Designing a minibinder against a Leucobacter pentapeptide repeat protein

The target is a pentapeptide repeat-containing protein from Leucobacter sp. OH1287, possibly just one domain of it. The site lies near the C-terminal end of the sequence, where exposed strand runs into loops and a short piece of helix. All structures and binding outcomes here come from computation, and none was measured at the bench.

Target sequence: MSMEKLTRSQVKYMVARARSEKRLVLFQDVDLSGVNLENLDLRKVTFRRVKLYDTVFNRSDLRNATFMDCDLTRANFSFVDARNIHIRWCVFDPERWRVSDTCRLGSCER

Starting binder, 78 residues: MILILRAPEKYREKAIELLMKTLAENLKGKPLPSLSIQQSGNTYTLIVEMEPEVIEALAKEFKKFAEKYGAEVEVIKQ

Co-folded model of the target and the binder:
């Protein structure tokens, strides 16, 4: 059985809906591969058994987010706010995680 | 095995950069058992659970980091 594929717009809607209802923002057993999730407020979102292959999180707020049993191969985490992030049993590319955008401007060399 | 780094928050970016560089050299496509990044006040805490040889590589690099920036490194065997 193939996982349900979600789009950026569906993700934004589901996040907003869950927050308005004061529910846990949970994505479970869905396919978000290749989806652009840049510049989003994804605080306290939980991804459980989600395909996140080649997904782009660049510049998103991932404070207090949790990733469990996810495929994060080729996912991009550049310039995310990762405070209080929890990552368990995930495969990911550490080289795609850059902390500061100012590295492109030369100031991150310190 | 578990490595815990406690550092001043102002060195957060440097600590994460060192973590990711070291993981890139040692993870070799294996799943990451656990990574937690915590912040409380002005203290930044990285908690990593990995295979012993990866934790030893991290500890080597973070010991240098700790000496340079005044951080604390703890390694816990399970």
């Amino acid at each position: 059985m193939s996982m349900e594929k979600l789009t950026r717009s569906q993700v934004k809607y589901m996040v907003a809906r869950a927050r308005s209802e004061k529910r846990l923002v949970l994505f479970q057993d869905v396919d978000l591969s290749g989806v652009n999730l840049e510049n989003l407020d994804l605080r306290k979102v939980t991804f459980r058994r989600v395909k996140l292959y080649d997904t782009v999180f660049n510049r998103s707020d991932l404070r207090n987010a949790t990733f469990m049993d996810c495929d994060l191969t080729r996912a991009n985490f550049s310039f995310v706010d990762a405070r209080n992030i929890h990552i368990r049993w995930c495969v990911f590319d550490p080289e795609r995680w850059r902390v500061s955008d100012t590295c492109r401007l030369g100031s991150c060399e310190r | 095995m578990i490595l815990i780094l406690r550092a001043p928050e102002k060195y957060r970016e440097k600590a994460i950069e060192l973590l990711m560089k070291t993981l890139a050299e040692n993870l070799k496509g294996k799943p990451l058992p656990s990574l937690s990044i915590q912040q409380s006040g002005n203290t930044y805490t990285l908690i990593v659970e990995m295979e012993p040889e990866v934790i030893e590589a991290l500890a080597k690099e973070f010991k240098k980091f700790a000496e340079k920036y005044g951080a604390e490194v703890e390694v816990i065997k399970q």

The binder's second strand pairs with the target through backbone hydrogen bonds: Leu32 with the target's Trp89 and Cys90, Pro33 with its Trp89, Leu35 with its Ile87, and Ile37 with its Asn84 and Ile85. Alongside, the binder's first helix rests on the target's Phe92, Pro94, Glu95, Trp97 and Val99. Every mutation below is in the binder, and each variant is compared with the baseline, the best design up to that point.

What does Ile16Val + Glu17Gln do? Computed binding goes down. Both original residues sit in the first helix against the target's Val99, and the variant cannot be placed reliably. Valine's shorter reach may weaken that hydrophobic contact, though the loss of glutamate's charge could also matter.

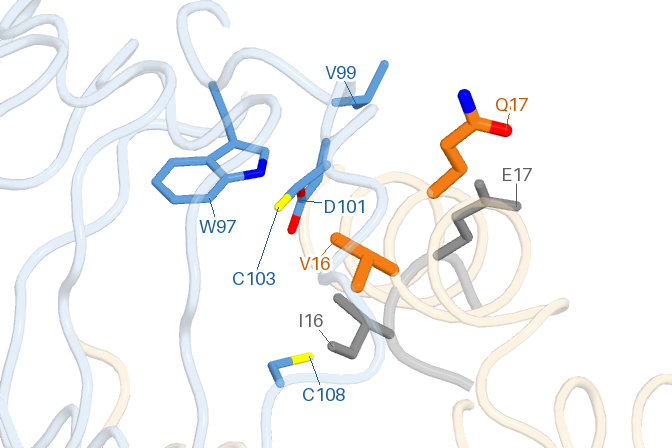
Ile16Val and Glu17Gln near the target's Trp97, Val99 and Asp101, with old side chains in gray, new ones in orange and target residues in blue. Here and below, any dashes link polar atoms that lie close in one sampled model; some don't hold up in repeat predictions, and the text doesn't count them.

How does Gly29Asp + Gln38Asp + Gln39Met fare? It is much less likely to bind, by the model, which finds no convincing pose. Loop residue Gly29 and strand residue Gln38 only graze the target, while Gln39 packs on the target's Arg83 and hydrogen-bonds through the backbone to its Asn84. The aspartates might strain the loop and strand, but the three effects cannot be separated.

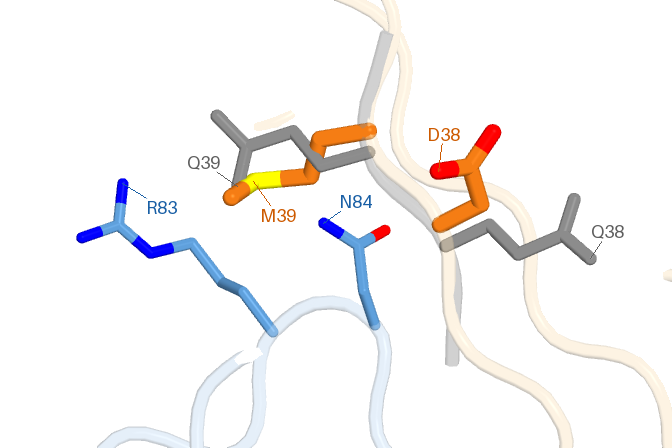
Gln38Asp and Gln39Met overlaid on the baseline pose, beside the target's Arg83 and Asn84.

What about Pro33Phe + Gln38Glu? The modelled interface improves. Pro33 lay against the target's Trp89; Phe33 instead packs on the target's Ile87 and Phe92 and makes backbone bonds with its Trp89 and Cys90, which binder Leu32 gives up. Binder Leu35 also gains the target's Trp97. Phenylalanine offers a backbone NH and a large hydrophobic ring, plausibly a better fit here than proline. Glu38 remains peripheral, though its share is unknown. Both mutations enter the baseline.

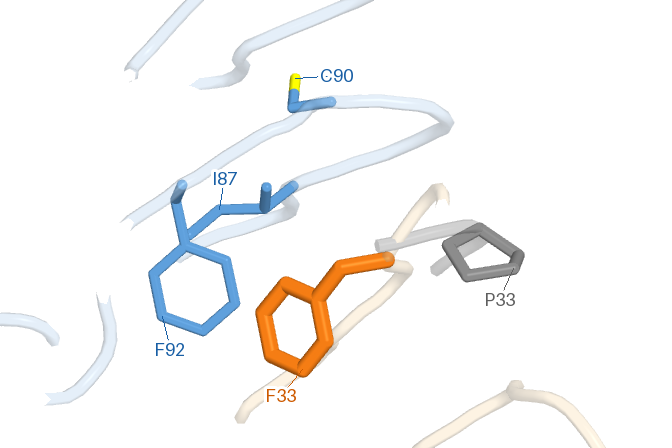
Pro33Phe, with the old binder superposed on the new pose, among the target's Ile87, Cys90 and Phe92.

Where does Arg12Phe + Pro31Asp + Ser34Thr lead? It underperforms in silico. The pose shifts, with Phe12 meeting the target's Gly106 and Asp31 pairing with the backbone of its Phe92. Thr34 still packs on the target's Arg88 but lacks serine's hydrogen bond to its Trp89. In the helix, Ile16 loses the target's Val99, and Met20 loses its Phe92 and Pro94. The new contacts apparently do not repay that hydrophobic packing.

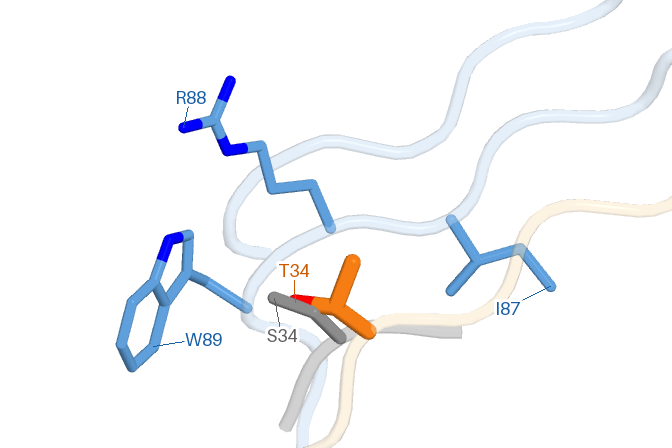
Ser34Thr next to the target's Ile87, Arg88 and Trp89.

And Arg12Glu + Leu35Val + Gln39Asn? This is predicted to be strongly deleterious, and no dependable pose emerges. Leu35 reaches from the middle of the paired strand to the target's Ile87 and Trp97, a span valine may be too short to cover. The charge reversal at position 12, near the target's Arg83, and the shortened Gln39 could contribute too.

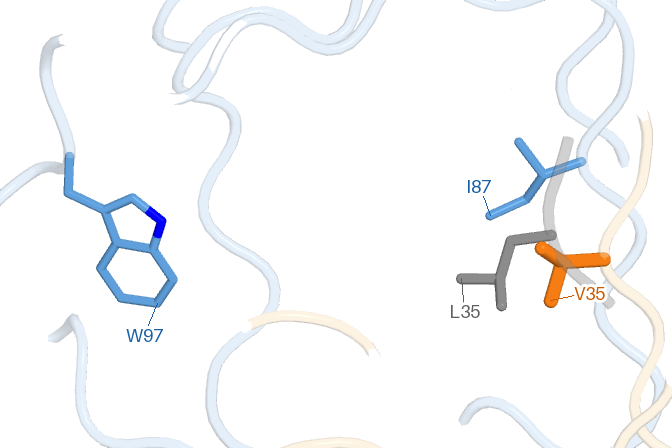
Leu35Val with the target's Ile87 and Trp97.

What happens with Leu32Trp + Glu38Asn? Computed binding drops sharply, leaving the binder's position uncertain. Leu32 packs on the target's Cys90, whereas Glu38 merely brushes its Asn84 and His86. One reading is that tryptophan is too bulky for the start of the strand.

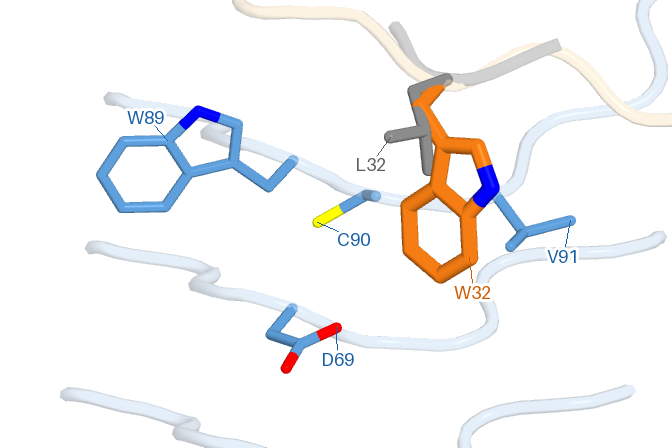
Leu32Trp near the target's Trp89, Cys90 and Val91.

How does the model judge Glu17Trp + Leu32Tyr + Leu35Met? The variant underperforms badly and yields no trustworthy complex. It puts another aromatic ring where Leu32 met the target's Cys90, and a large one at the edge of the helix contact. Methionine keeps position 35 hydrophobic but lacks leucine's branched shape, so poor fit is possible at any of the three.

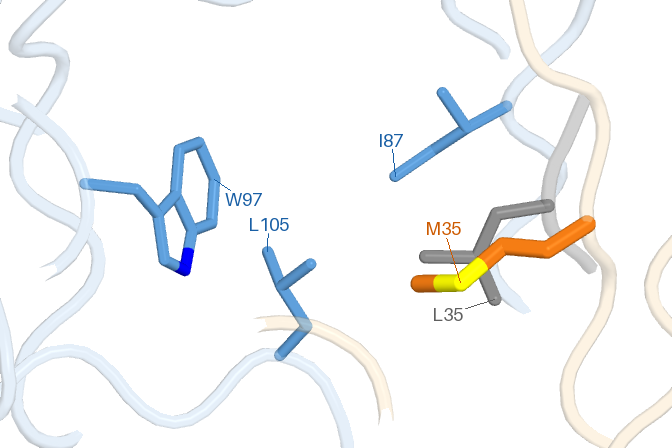
Leu35Met among the target's Ile87, Trp97 and Leu105.

What comes of Lys10Arg + Met20Asn + Leu35Pro? The modelled interface deteriorates severely, with no clear pose left. Lys10 has no steady partner, but Met20 covers the target's Phe92, Pro94 and Trp97, a nonpolar patch ill suited to asparagine. Proline at 35 also removes a backbone NH where the strand pairs with the target's Ile87. Either loss could be enough.

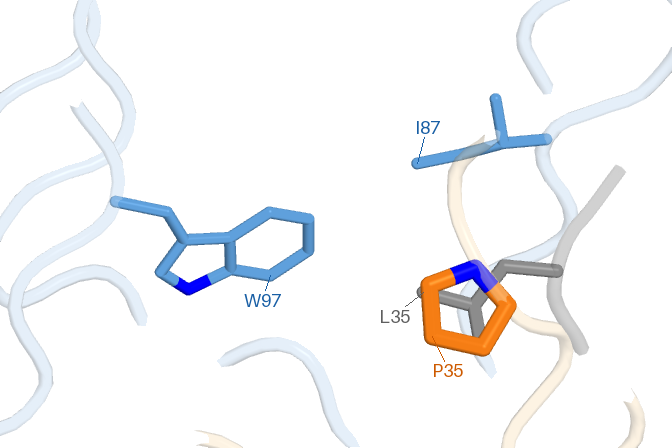
Leu35Pro overlaid on the baseline pose, with the target's Ile87 and Trp97.

What is the effect of Lys10Gln + Ala24Lys? By the model, the binder is far less likely to bind. Ala24 sits against the target's Glu95, so lysine might seem to offer a salt bridge, yet no reliable placement is found. Since Lys10 makes no lasting contact, crowding at position 24 is the likelier explanation.

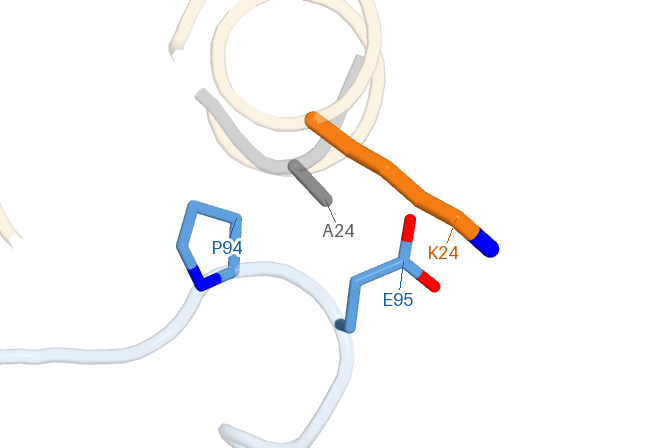
Ala24Lys beside the target's Pro94 and Glu95.

How about Lys10Glu + Gln39Pro? It is predicted to be deleterious. Position 10 still has no steady partner. Pro39 packs on the target's Asn84 but gives up the backbone bond to it, along with Gln39's packing on the target's Arg83. This probably loosens the end of the strand, despite a new hydrogen bond from binder Ser36 to the target's Arg88.

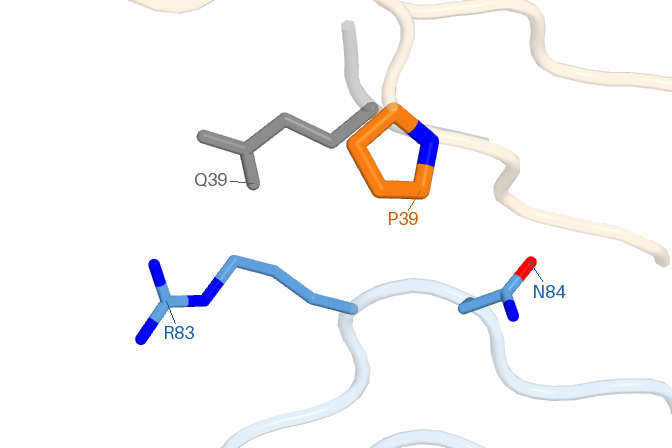
Gln39Pro with the target's Arg83 and Asn84.

What does Ile37Thr + Glu38Gln bring? Computed binding falls. Ile37 packed on the target's Ile85, while Thr37 instead hydrogen-bonds to the backbone of the target's Ala82, Asn84 and Ile85, and only the backbone pairing with Ile85 survives from before. Gln38 stays marginal. The added polar bonds seem a poor trade for hydrophobic packing and regular pairing.

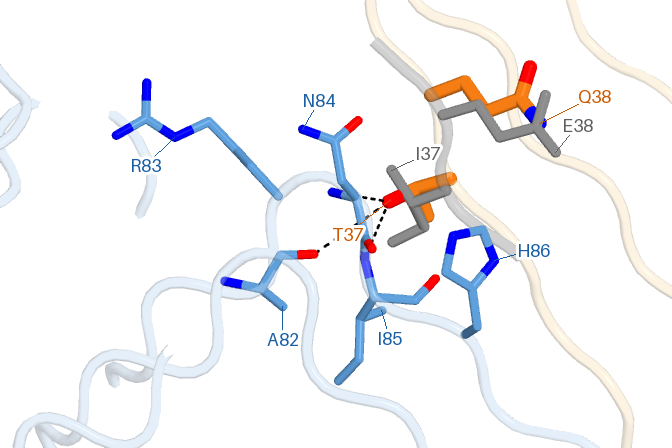
Ile37Thr and Glu38Gln along the target's Ala82, Asn84, Ile85 and His86.

How does Arg12Lys + Ile16Gln + Leu27Ile compare? It falls far behind in silico, and the model cannot settle on a pose. Glutamine puts a polar amide where Ile16 met the target's Val99, a likely cost. The other two mutations keep their chemical class but change shape, with Leu27 having rested on the target's Pro94.

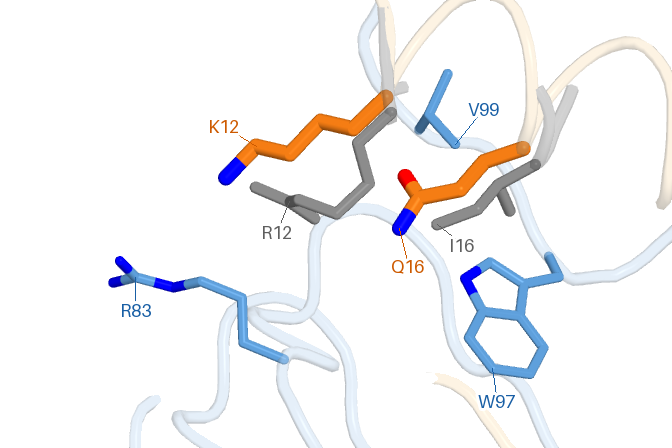
Arg12Lys and Ile16Gln overlaid on the baseline pose, near the target's Arg83, Trp97 and Val99.

And Arg12Lys + Leu23Asp? The pair is predicted to be highly deleterious, with no credible docking. Arg12 hardly reaches the target's Arg83, but Leu23 packs on its Pro94. A short, charged aspartate would suit that nonpolar ring poorly and may also destabilize the helix.

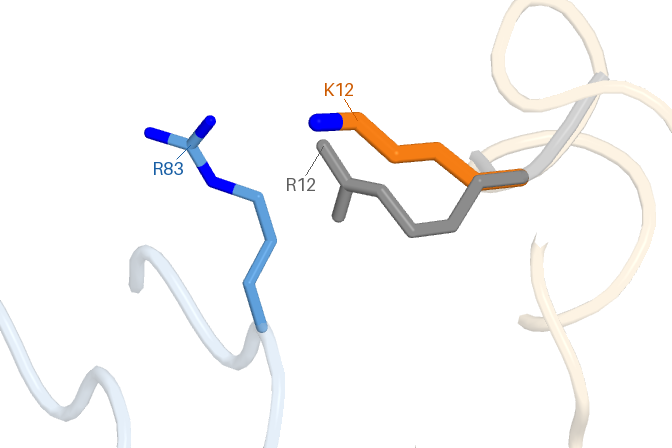
Arg12Lys overlaid on the baseline pose, beside the target's Arg83.

What follows from Glu17Asp + Leu32Arg + Leu35Glu? The modelled interface deteriorates drastically, and the pose is unresolved. Glu17 is marginal, but the two leucines that touched the target's Cys90, Ile87 and Trp97 both become charged. Burying those charges would be expensive. Every replacement of Leu35 so far has come with a large predicted loss, though never as a lone mutation.

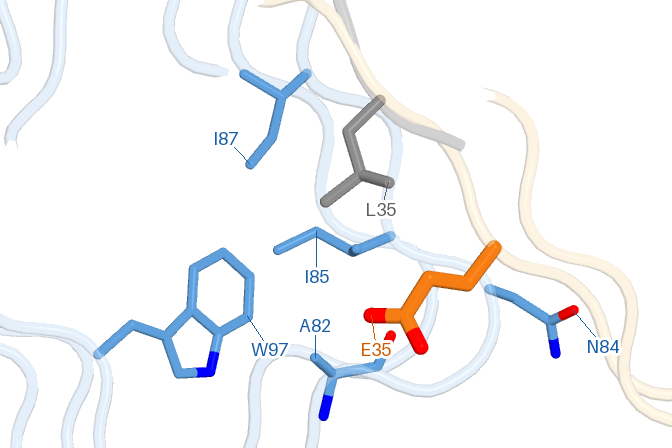
Leu35Glu overlaid on the baseline pose, near the target's Ile85, Ile87 and Trp97.

Where does Lys14Met + Glu17Asn land? It is less likely to bind, by the model. Neither new helix residue holds a contact, so Glu17's faint touch on the target's Val99 is gone, and binder Leu35 loses the target's Trp97. Asparagine's low helix propensity may play a part, but the contacts explain little.

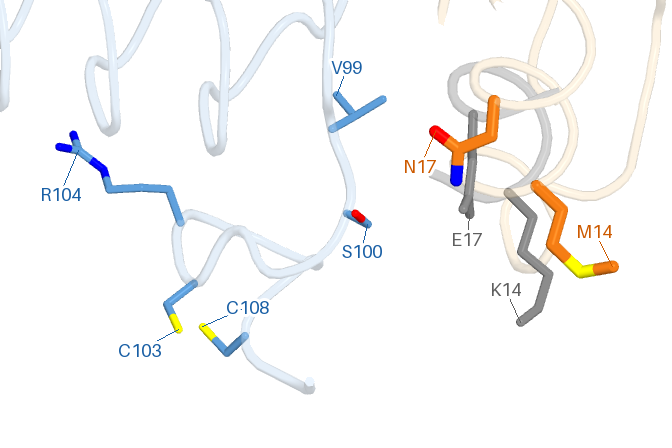
Lys14Met and Glu17Asn near the target's Val99, Cys103 and Arg104.

What about Leu32Ile + Ser34Gly + Lys63Arg? Computed binding goes up substantially. Where Leu32 only packed on the target's Cys90, Ile32 makes backbone bonds with its Trp89 and Cys90 and packs on its Phe92. Binder Phe33 cedes its Cys90 bond and Phe92 contact and settles on the target's Trp89, while Pro31 replaces Lys30 against the target's Val91. Gly34 loses serine's hydrogen bond and its packing on the target's Arg88, and Arg63, in the second helix, has no steady contact. Strand-favoring isoleucine and flexible glycine may together let this segment seat better, though neither is tested alone. All three are carried forward.

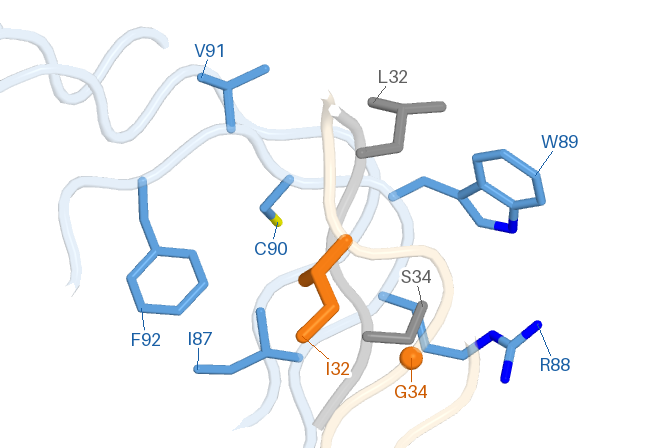
Leu32Ile and Ser34Gly along the target's Ile87, Arg88, Trp89, Cys90 and Phe92.

How does Gln39Glu + Glu49Pro turn out? It underperforms heavily in silico, without a firm pose. Gln39 made a backbone bond to the target's Asn84, which glutamate could in principle keep. Glu49 has no steady target contact, but proline in the third strand may disrupt the binder's own sheet.

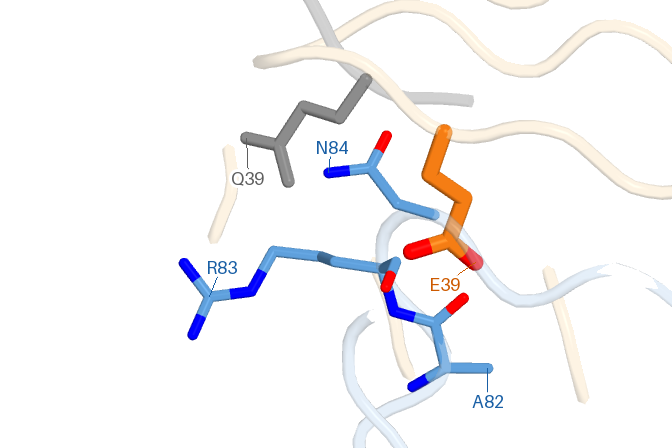
Gln39Glu beside the target's Ala82, Arg83 and Asn84.

What does Leu5Ala + Met50Asn do? It is predicted to be beneficial. These positions, in the first and third strands, make no steady target contact before or after, and the only interface change is that binder Pro31 stops packing on the target's Cys90. The contacts do not account for the gain. Both mutations are kept.

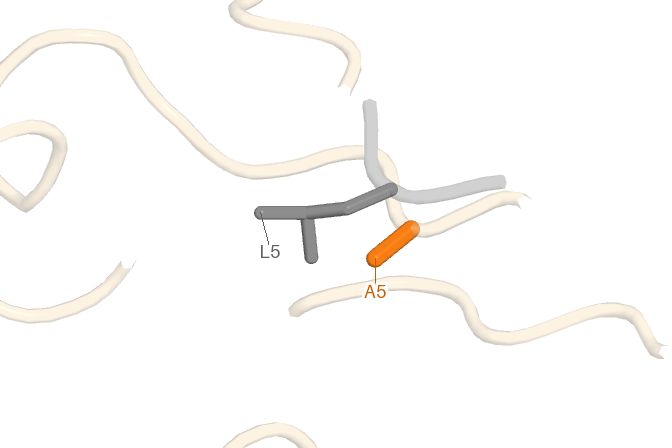
Leu5Ala, with no target residue close enough to be drawn.

That variant is the best design overall, with a confidently modelled interface and predicted binding far above the start. It carries Leu5Ala + Leu32Ile + Pro33Phe + Ser34Gly + Gln38Glu + Met50Asn + Lys63Arg.

Final sequence: MILIARAPEKYREKAIELLMKTLAENLKGKPIFGLSIEQSGNTYTLIVENEPEVIEALAKEFRKFAEKYGAEVEVIKQ

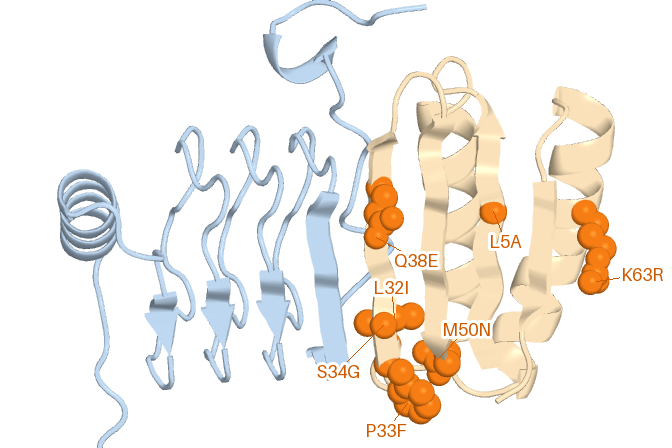
The final complex, with the target in pale blue, the binder in pale orange and the side chains that differ from the start as orange spheres.

The predictions favor a binder strand that pairs with the target from Asn84 to Cys90 and presents well-fitted hydrophobic side chains. Ile32 meets the target's Phe92, Phe33 its Trp89, Leu35 its Ile87, and Ile37 its Ile85 and Trp97. Between them, glycine is accommodated at 34 and Ser36 hydrogen-bonds to the target's His86, while Gln39 closes the strand with a backbone bond to the target's Asn84. On the helix, the model prefers nonpolar Ile16 against the target's Val99, Met20 across its Phe92, Pro94 and Trp97, and Leu23 and a small Ala24 against its Pro94. Binder Glu13 also packs on the target's Val99, although it sits close to the like-charged target Asp101.

The predictions argue against polar or charged residues at 16, 20, 23 and 37, aromatic or charged ones at 32, a long side chain at 24, replacing Leu35, and proline at 39 or 49. Because the mutations always came in groups, each of these preferences is an inference from the pattern.